Student: The target is liver fatty acid-binding protein: MNFSGKYQLQSQENFEPFMKAVGVPEDFIQKGKDLKGTTEIVQNGKHFKITVSSGTKVTKNEFTLGQECEIETMSGEKVKAVIDMEGNNKLVTTLKNIKSVTEISGDTLTNTMTLGDIVFKRISKRI

The starting nanobody, numbered sequentially rather than by an antibody scheme, is: QWQLVESGGGLVQAGGSLRLSCTASGFTLSRFTTAWYRQTAGNEREWVAFINDDGDTRYAKSVKGRFTISRDNAKNTVYLQMNSLKPEDTAVYYCATSFFYDILTPDLEYWGQGTPVTVSS

Predicted starting complex, target first:
């Protein structure tokens, strides 16, 4: 499977319960539920380039599957991560105790984030 | 109900010091990354420093060695101690908290209202 493409959020499941469980302030939750952004993925074999855009803020990150990398957040923090692939269509990682699985199927990108018993899902389409 | 409030800004002569405070109510700052930014008129906000949930700190090159970020968990407050102030440090200073949870999605960010700092020559 090839993840390359530009994606736009279509729907979310359990955003508010997830953010409440993390302790995100209610006002922040309300502003965040309508946050519009785009994500561009460029995949070359095991190497990925990710560009996330929201308003005027843009982050760009790169990683190679299975190799430890440093991810730069929008706040400028650097976070160490290892991103792996399961099967041929799922990216898997754990960041700050949140398990993230990103699955590609056709033009649909599904990102599933799990913290304890809460499963948060983002569904995006290739545009 | 949930707030970030900056305080401690004001007018100071070059070479002087100020301590800015960023106090949260309604949530626990130490669970998130808190950063200070500053903004002059007509420019984008410039990152100054952060302190993350593990207590790690980082500073912009322009302030390293002069500014110190710290957190008092009992007071739910992040501080920016600004020493050896220069006229170019004049700006409105904002604190922001952010929650990074995924490499493919924008971080969530929450901003204070800002506290102005003026450094006179």
């Amino acid at each position: 499977m090839n993840f390359s493409g530009k994606y736009q959020l279509q729907s979310q499941e359990n955003f508010e319960p997830f953010m409440k469980a993390v302790g995100v302030p209610e006002d922040f939750i309300q502003k965040g539920k309508d946050l519009k952004g785009t994500t561009e993925i460029v995949q070359n074999g095991k190497h990925f380039k990710i560009t996330v855009s929201s308003g005027t803020k843009v982050t760009k990150n790169e990683f190679t599957l299975g190799q430890e990398c440093e991810i730069e957040t929008m706040s400028g923090e650097k976070v160490k991560a290892v991103i792996d692939m399961e099967g041929n269509n799922k990216l898997v990682t754990t960041l700050k105790n949140i398990k993230s699985v990103t699955e590609i199927s056709g033009d649909t990108l599904t990102n599933t984030m799990t913290l304890g018993d809460i499963v948060f899902k983002r569904i995006s389409k290739r545009i | 109900q949930w707030q970030l409030v900056e305080s401690g800004g004001g007018l100071v002569q070059a070479g002087g010091s100020l301590r800015l405070s960023c106090t949260a109510s309604g949530f626990t700052l130490s669970r998130f990354t808190t950063a200070w930014y500053r903004q002059t008129a007509g420019n984008e906000r410039e990152w100054v420093a952060f302190i993350n949930d593990d207590g790690d700190t980082r500073y912009a090159k322009s302030v390293k060695g002069r500014f110190t970020i710290s957190r008092d968990n009992a007071k739910n407050t992040v501080y920016l101690q600004m020493n050896s102030l220069k006229p170019e440090d004049t700006a409105v200073y904002y604190c922001a908290t952010s929650f990074f949870y995924d490499i493919l999605t924008p971080d969530l960010e929450y901003w204070g209202q800002g506290t102005p700092v003026t450094v006179s020559s």

All structures and binding effects here are computed predictions that experiments would have to confirm.

What's the likely effect of changing the binder's Phe50 to Tyr?

Tutor: Likely a gain in binding, so this candidate becomes the baseline. Either ring at this CDR2 position rests against the target's Gly76 and Glu77, but tyrosine adds a hydrogen bond to the backbone of Lys78. Its hydroxyl probably helps by supplying a polar contact without sacrificing packing. The binder's Trp47 also gains a hydrogen bond to the backbone of target Ser75.

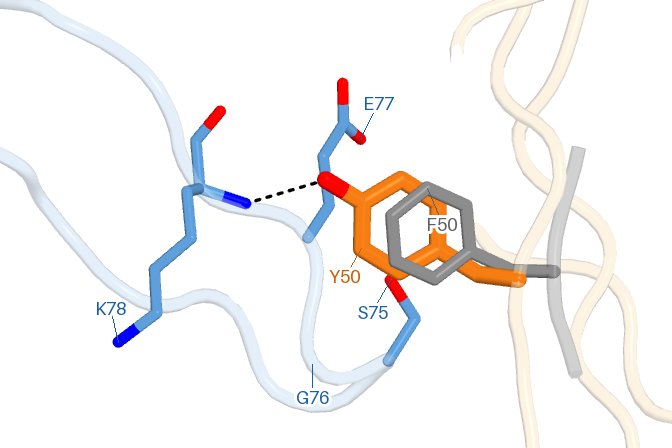
Phe50 to Tyr, with the old side chain gray, the new one orange, and target Ser75, Gly76, Glu77 and Lys78 blue. Here and below, any dashes link polar atoms that lie close in one sampled model; the text follows the consensus of the predictions, so the two can differ.

Student: How would you describe the impact of Phe100 to Trp?

Tutor: Negative, most likely, so Phe100 stays. Both rings at this CDR3 position touch the target's Ile71, Thr73, Val79 and Leu95, so the larger indole finds no new partner. Elsewhere, hydrogen bonds form to target Ser75, while the binder's Arg31 loses its bond to target Val22. The extra bulk may shift the fit unfavorably.

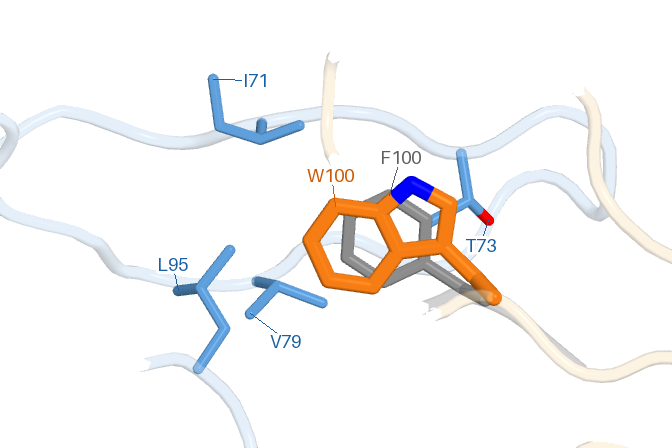
Phe100 to Trp beside target Ile71, Thr73, Val79 and Leu95.

Student: Does the candidate with Asp102 to Ser and Tyr110 to Phe bind more tightly than the baseline?

Tutor: Yes, it is predicted to, and both CDR3 substitutions are kept. Asp102 hydrogen-bonds to target Ser100 and touches Met113, whereas serine bonds to target Asn111. Phe110 keeps the contact with target Phe28 and adds Pro25. Shedding a charge and a hydroxyl near nonpolar side chains plausibly helps, though neither substitution can be credited alone.

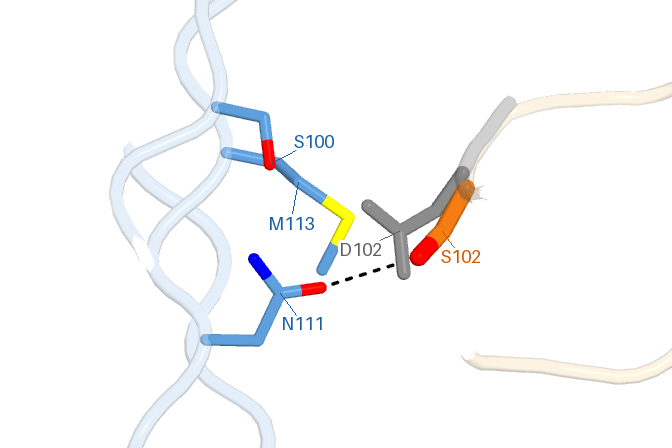
Asp102 to Ser beside target Ser100, Asn111 and Met113.

Student: What's the likely effect of Gly26 to Tyr, Leu108 to Ile and Glu109 to Trp?

Tutor: Likely a loss in binding, and the baseline stands. Position 26 in CDR1 only grazes target Pro25 either way. In CDR3, Ile108 keeps the target's Met19 and Phe28 but loses Val24. Trp109 lies against target Lys57, Met74 and Ser75, but cannot form glutamate's salt bridge with Lys57. The added surface may not repay those losses.

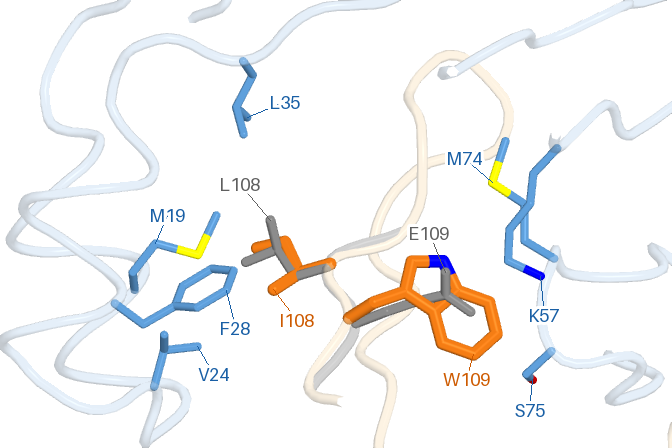
Leu108 to Ile and Glu109 to Trp, with target residues including Met19, Val24, Phe28 and Lys57.

Student: How would you describe the impact of Phe32 to Ala with Phe99 to Lys?

Tutor: Strongly negative, most likely, so neither is kept. Phe32 in CDR1 covers the target's Val22, Gly23 and Val24, while alanine makes no lasting contact. Phe99 in CDR3 nestles against target Phe18, Met19 and Val22. Lysine touches Val22 and Val24 and bonds to the Val22 backbone, but leaves Phe18 and Met19. Stripping both rings from this hydrophobic patch is the probable cost.

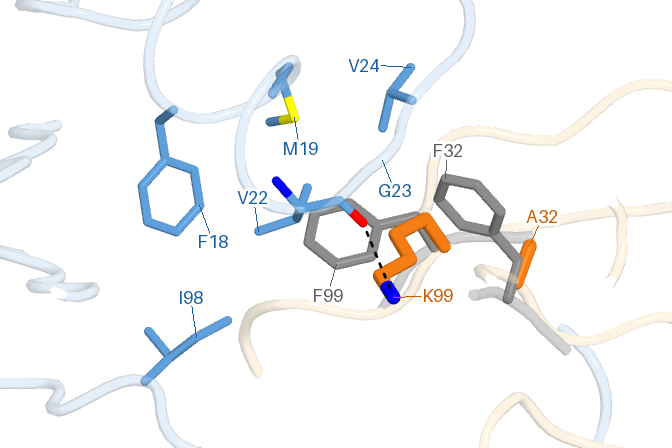
Phe32 to Ala and Phe99 to Lys near target Phe18, Met19, Val22, Gly23 and Val24.

Student: Does combining Tyr50 to Phe, Phe100 to Ser and Pro106 to Asp give tighter binding?

Tutor: No, predicted binding is much weaker, and the baseline holds. Phe50 loses the hydrogen bond to target Lys78. Ser100 retains target Thr73 but gives up Ile71 and Leu95. In CDR3, Pro106 touches the target's Leu35, Val52, Ser54 and Met74, whereas aspartate keeps only Ser54, adding a hydrogen bond there. Lost nonpolar packing could explain the drop, but each substitution's share is unknown.

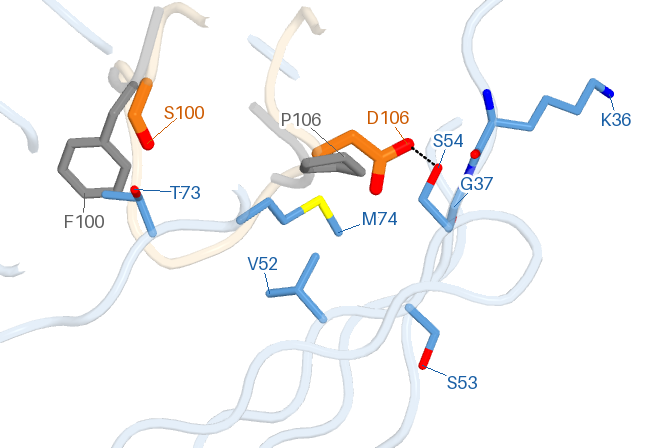
Phe100 to Ser and Pro106 to Asp near target Val52, Ser54, Thr73 and Met74.

Student: What's the likely effect of Arg58 to Gly, Pro106 to Glu and Leu108 to Val?

Tutor: Likely a gain, and all three enter the baseline. Removing Arg58 from CDR2 sacrifices a hydrogen bond to the backbone of target Gly76 and contact with Lys78, but also takes a positive charge away from that lysine. Glu106 bonds to target Ser54 and, being longer than aspartate, still reaches Met74. Val108 preserves leucine's contacts with target Met19, Val24 and Phe28. Elsewhere, the binder's Thr105 gains a hydrogen bond to target Arg122, while Tyr50 loses its bond to target Lys78. Reduced repulsion and the new bonds may both contribute.

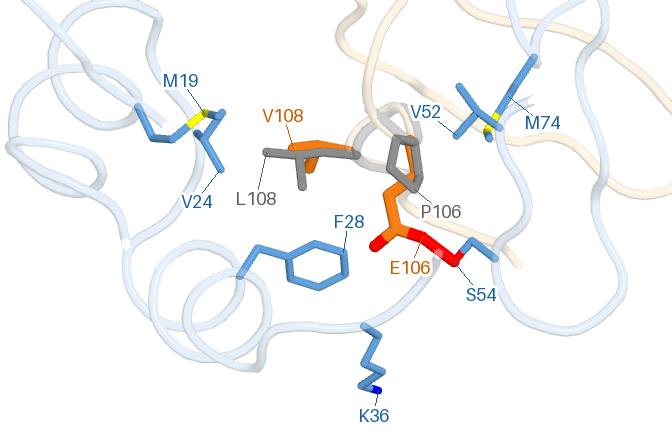
Pro106 to Glu and Leu108 to Val near target Met19, Val24, Phe28, Ser54 and Met74.

Student: How would you describe the impact of Tyr50 to Phe with Asn52 to Asp?

Tutor: Negative, most likely, so both are dropped. Phe50 meets target Gly76 and Glu77 just as tyrosine does. Asn52 in CDR2 hydrogen-bonds to that glutamate, and aspartate replaces the bond with a neighboring negative charge. Repulsion is a reasonable explanation, although Asp52 is not tested alone.

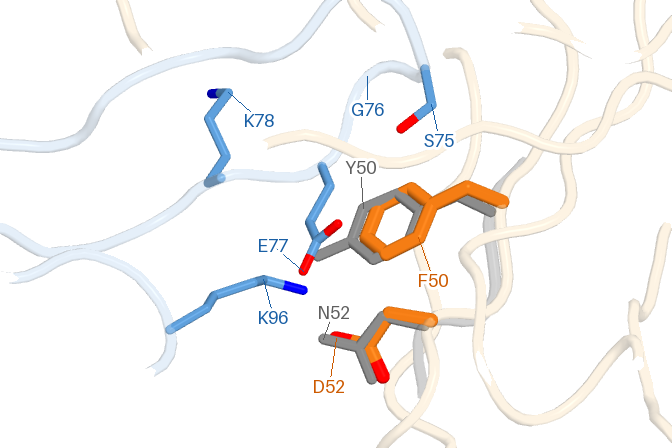
Tyr50 to Phe and Asn52 to Asp near target Gly76, Glu77, Lys78 and Lys96.

Student: Does the candidate with Asp107 to Met and Phe110 to Val bind more tightly?

Tutor: No, it is expected to bind far less tightly and is set aside. Met107 in CDR3 touches target Thr73 and Met74 but lacks aspartate's hydrogen bond to the Met74 backbone. Val110 keeps target Phe28 but falls short of Val24 and Pro25. Both the missing polar group and the missing ring may matter.

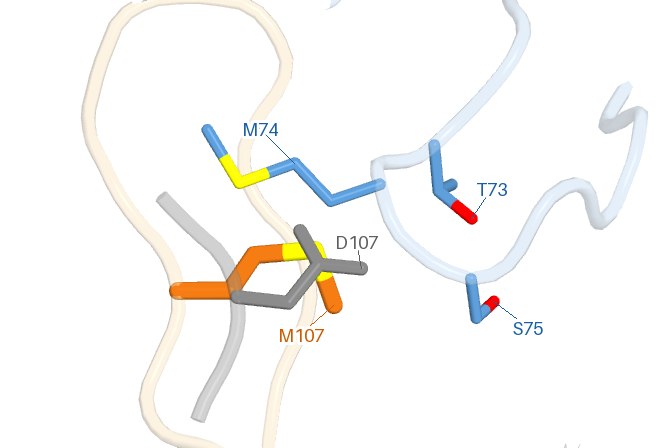
Asp107 to Met beside target Thr73, Met74 and Ser75.

Student: What's the likely effect of Ser98 to His?

Tutor: Likely a gain in binding, making this the baseline. Serine at this CDR3 position hardly reaches target Ser75, while histidine settles against both Met74 and Ser75. The ring seems to fill unused space, enough to outweigh the loss of the hydrogen bond from the binder's Asp107 to target Met74.

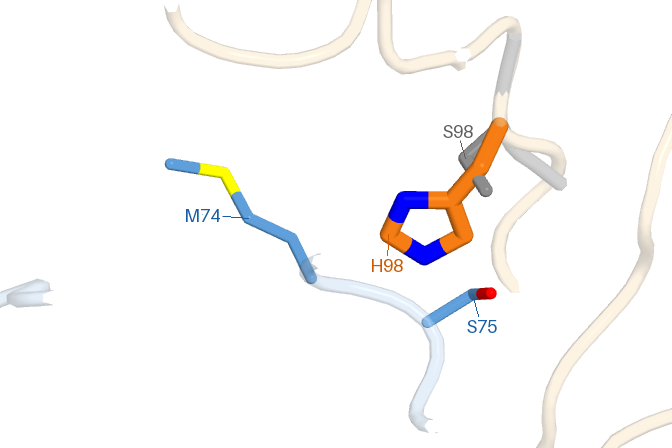
Ser98 to His beside target Met74 and Ser75.

Student: How would you describe the impact of Asp107 to Ile?

Tutor: Very negative, most likely, so aspartate remains. Either residue touches target Met74, but with isoleucine the binder's His98 and Glu106 lose that methionine, and its Phe99 loses target Met19. A branched, nonpolar side chain may disturb the loop's shape. Together with the methionine candidate, this suggests that aspartate offers more than its earlier hydrogen bond.

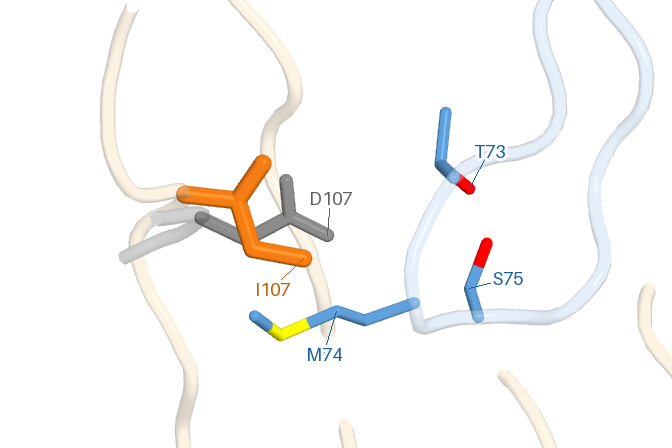
Asp107 to Ile beside target Thr73, Met74 and Ser75.

Student: Does pairing Gly26 to Trp with Tyr50 to Thr tighten binding?

Tutor: No, modelled binding weakens, and neither is adopted. Glycine skims target Pro25, and tryptophan finds no stable partner. Thr50 bonds to the backbone of target Ser75 and still touches Glu77, but loses Gly76. The binder's Tyr37 and His98 also lose their contacts with target Met74, so the ring at 50 may help seat its neighbors.

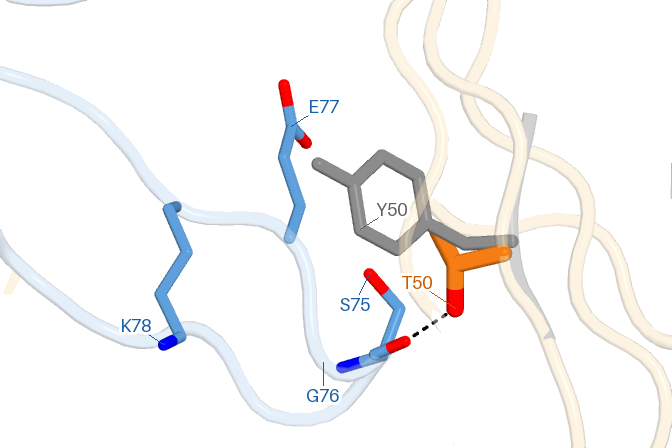
Tyr50 to Thr beside target Ser75, Gly76, Glu77 and Lys78.

Student: What's the likely effect of Tyr101 to Phe?

Tutor: Likely no real change, so the baseline keeps tyrosine. Both rings at this CDR3 position sit among the target's Phe18, Met19, Met113 and Phe120, and phenylalanine also reaches Leu35. The hydroxyl appears dispensable in these greasy surroundings.

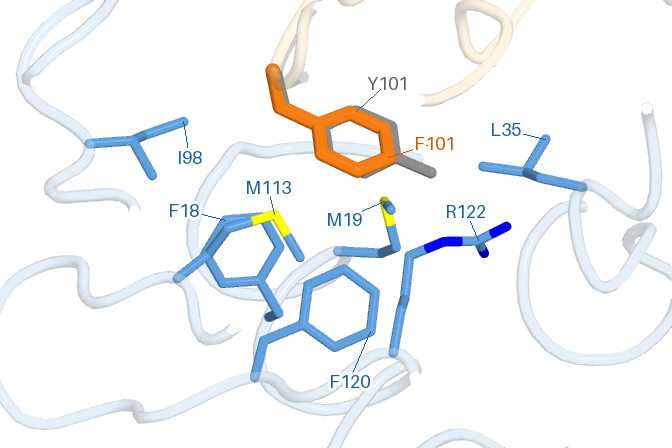
Tyr101 to Phe among target residues including Phe18, Met19, Leu35, Met113 and Phe120.

Student: How would you describe the impact of Tyr50 to Phe, Asp56 to Arg and His98 to Ser?

Tutor: Negative, most likely, leaving the baseline unchanged. Position 50 keeps target Gly76 and Glu77, and position 56 in CDR2 has no persistent contact with either charge. Ser98 gives up histidine's packing against target Met74 and Ser75, although the binder's Asp107 regains its bond to Met74. That fits histidine's earlier advantage, but the other substitutions could contribute.

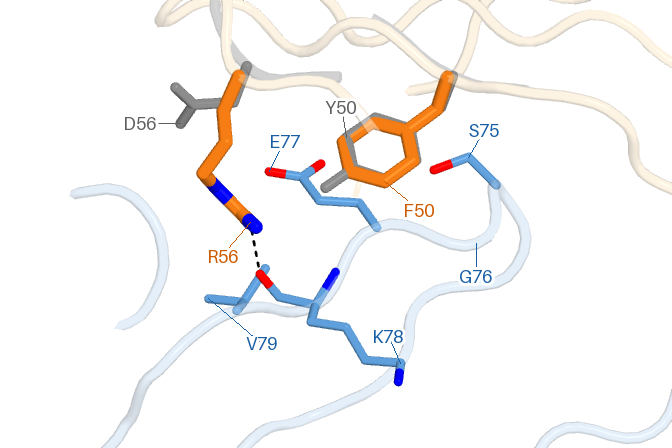
Tyr50 to Phe and Asp56 to Arg, with target Ser75 through Val79.

Student: Does the His98 to Gln candidate bind more tightly than the baseline?

Tutor: No, less tightly according to the prediction, so histidine stays. Glutamine touches target Ser75 and bonds to its backbone, and the binder's Asp107 again bonds to target Met74. However, position 98 no longer lies against that methionine. Ring packing appears to be worth more here than the extra hydrogen bonds.

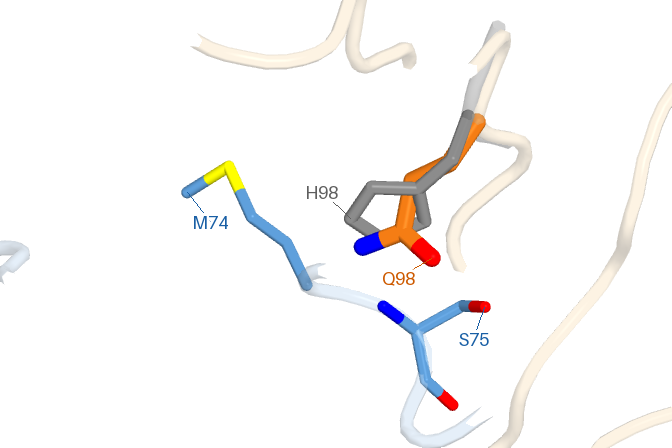
His98 to Gln beside target Met74 and Ser75.

Student: Which design comes out best overall?

Tutor: The one carrying Phe50 to Tyr, Arg58 to Gly, Ser98 to His, Asp102 to Ser, Pro106 to Glu, Leu108 to Val and Tyr110 to Phe. It is predicted to bind far better than the starting nanobody, with a confidently modelled interface. Its sequence is: QWQLVESGGGLVQAGGSLRLSCTASGFTLSRFTTAWYRQTAGNEREWVAYINDDGDTGYAKSVKGRFTISRDNAKNTVYLQMNSLKPEDTAVYYCATHFFYSILTEDVEFWGQGTPVTVSS

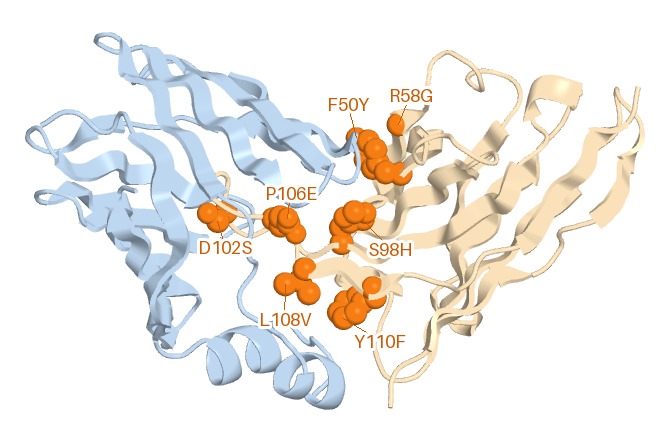
The whole final complex, with the target pale blue, the binder pale orange and the side chains that differ from the start as orange spheres.

Student: What does this target want from a binder?

Tutor: The predictions favor a largely hydrophobic CDR3. The binder's Phe99, Tyr101, Val108 and Phe110, helped by Phe32 in CDR1, cover the target's nonpolar residues between Phe18 and Phe28, and phenylalanine serves equally well at 101. Phe100 meets target Thr73 and Leu95, while Ile103 and Leu104, never varied, lie around target Ile50. Along the target's Met74 to Glu77 stretch, the preferred side chains are rings with polar groups, histidine at 98 and tyrosine at 50.

The favored design also matches polar partners, pairing the binder's Asn52 with target Glu77, Ser102 with Asn111, Thr105 with Arg122, Glu106 with Ser54, and Glu109 with Lys57.

The predictions argue against enlarging binder position 100 to tryptophan, making 107 hydrophobic, or trading the ring at 98 for hydrogen bonds. Less certainly, because those substitutions come in groups, they discourage removing the aromatic rings at 32, 99, 100 and 110, adding bulk at 26, and placing like charges beside the target's Glu77 or Lys78.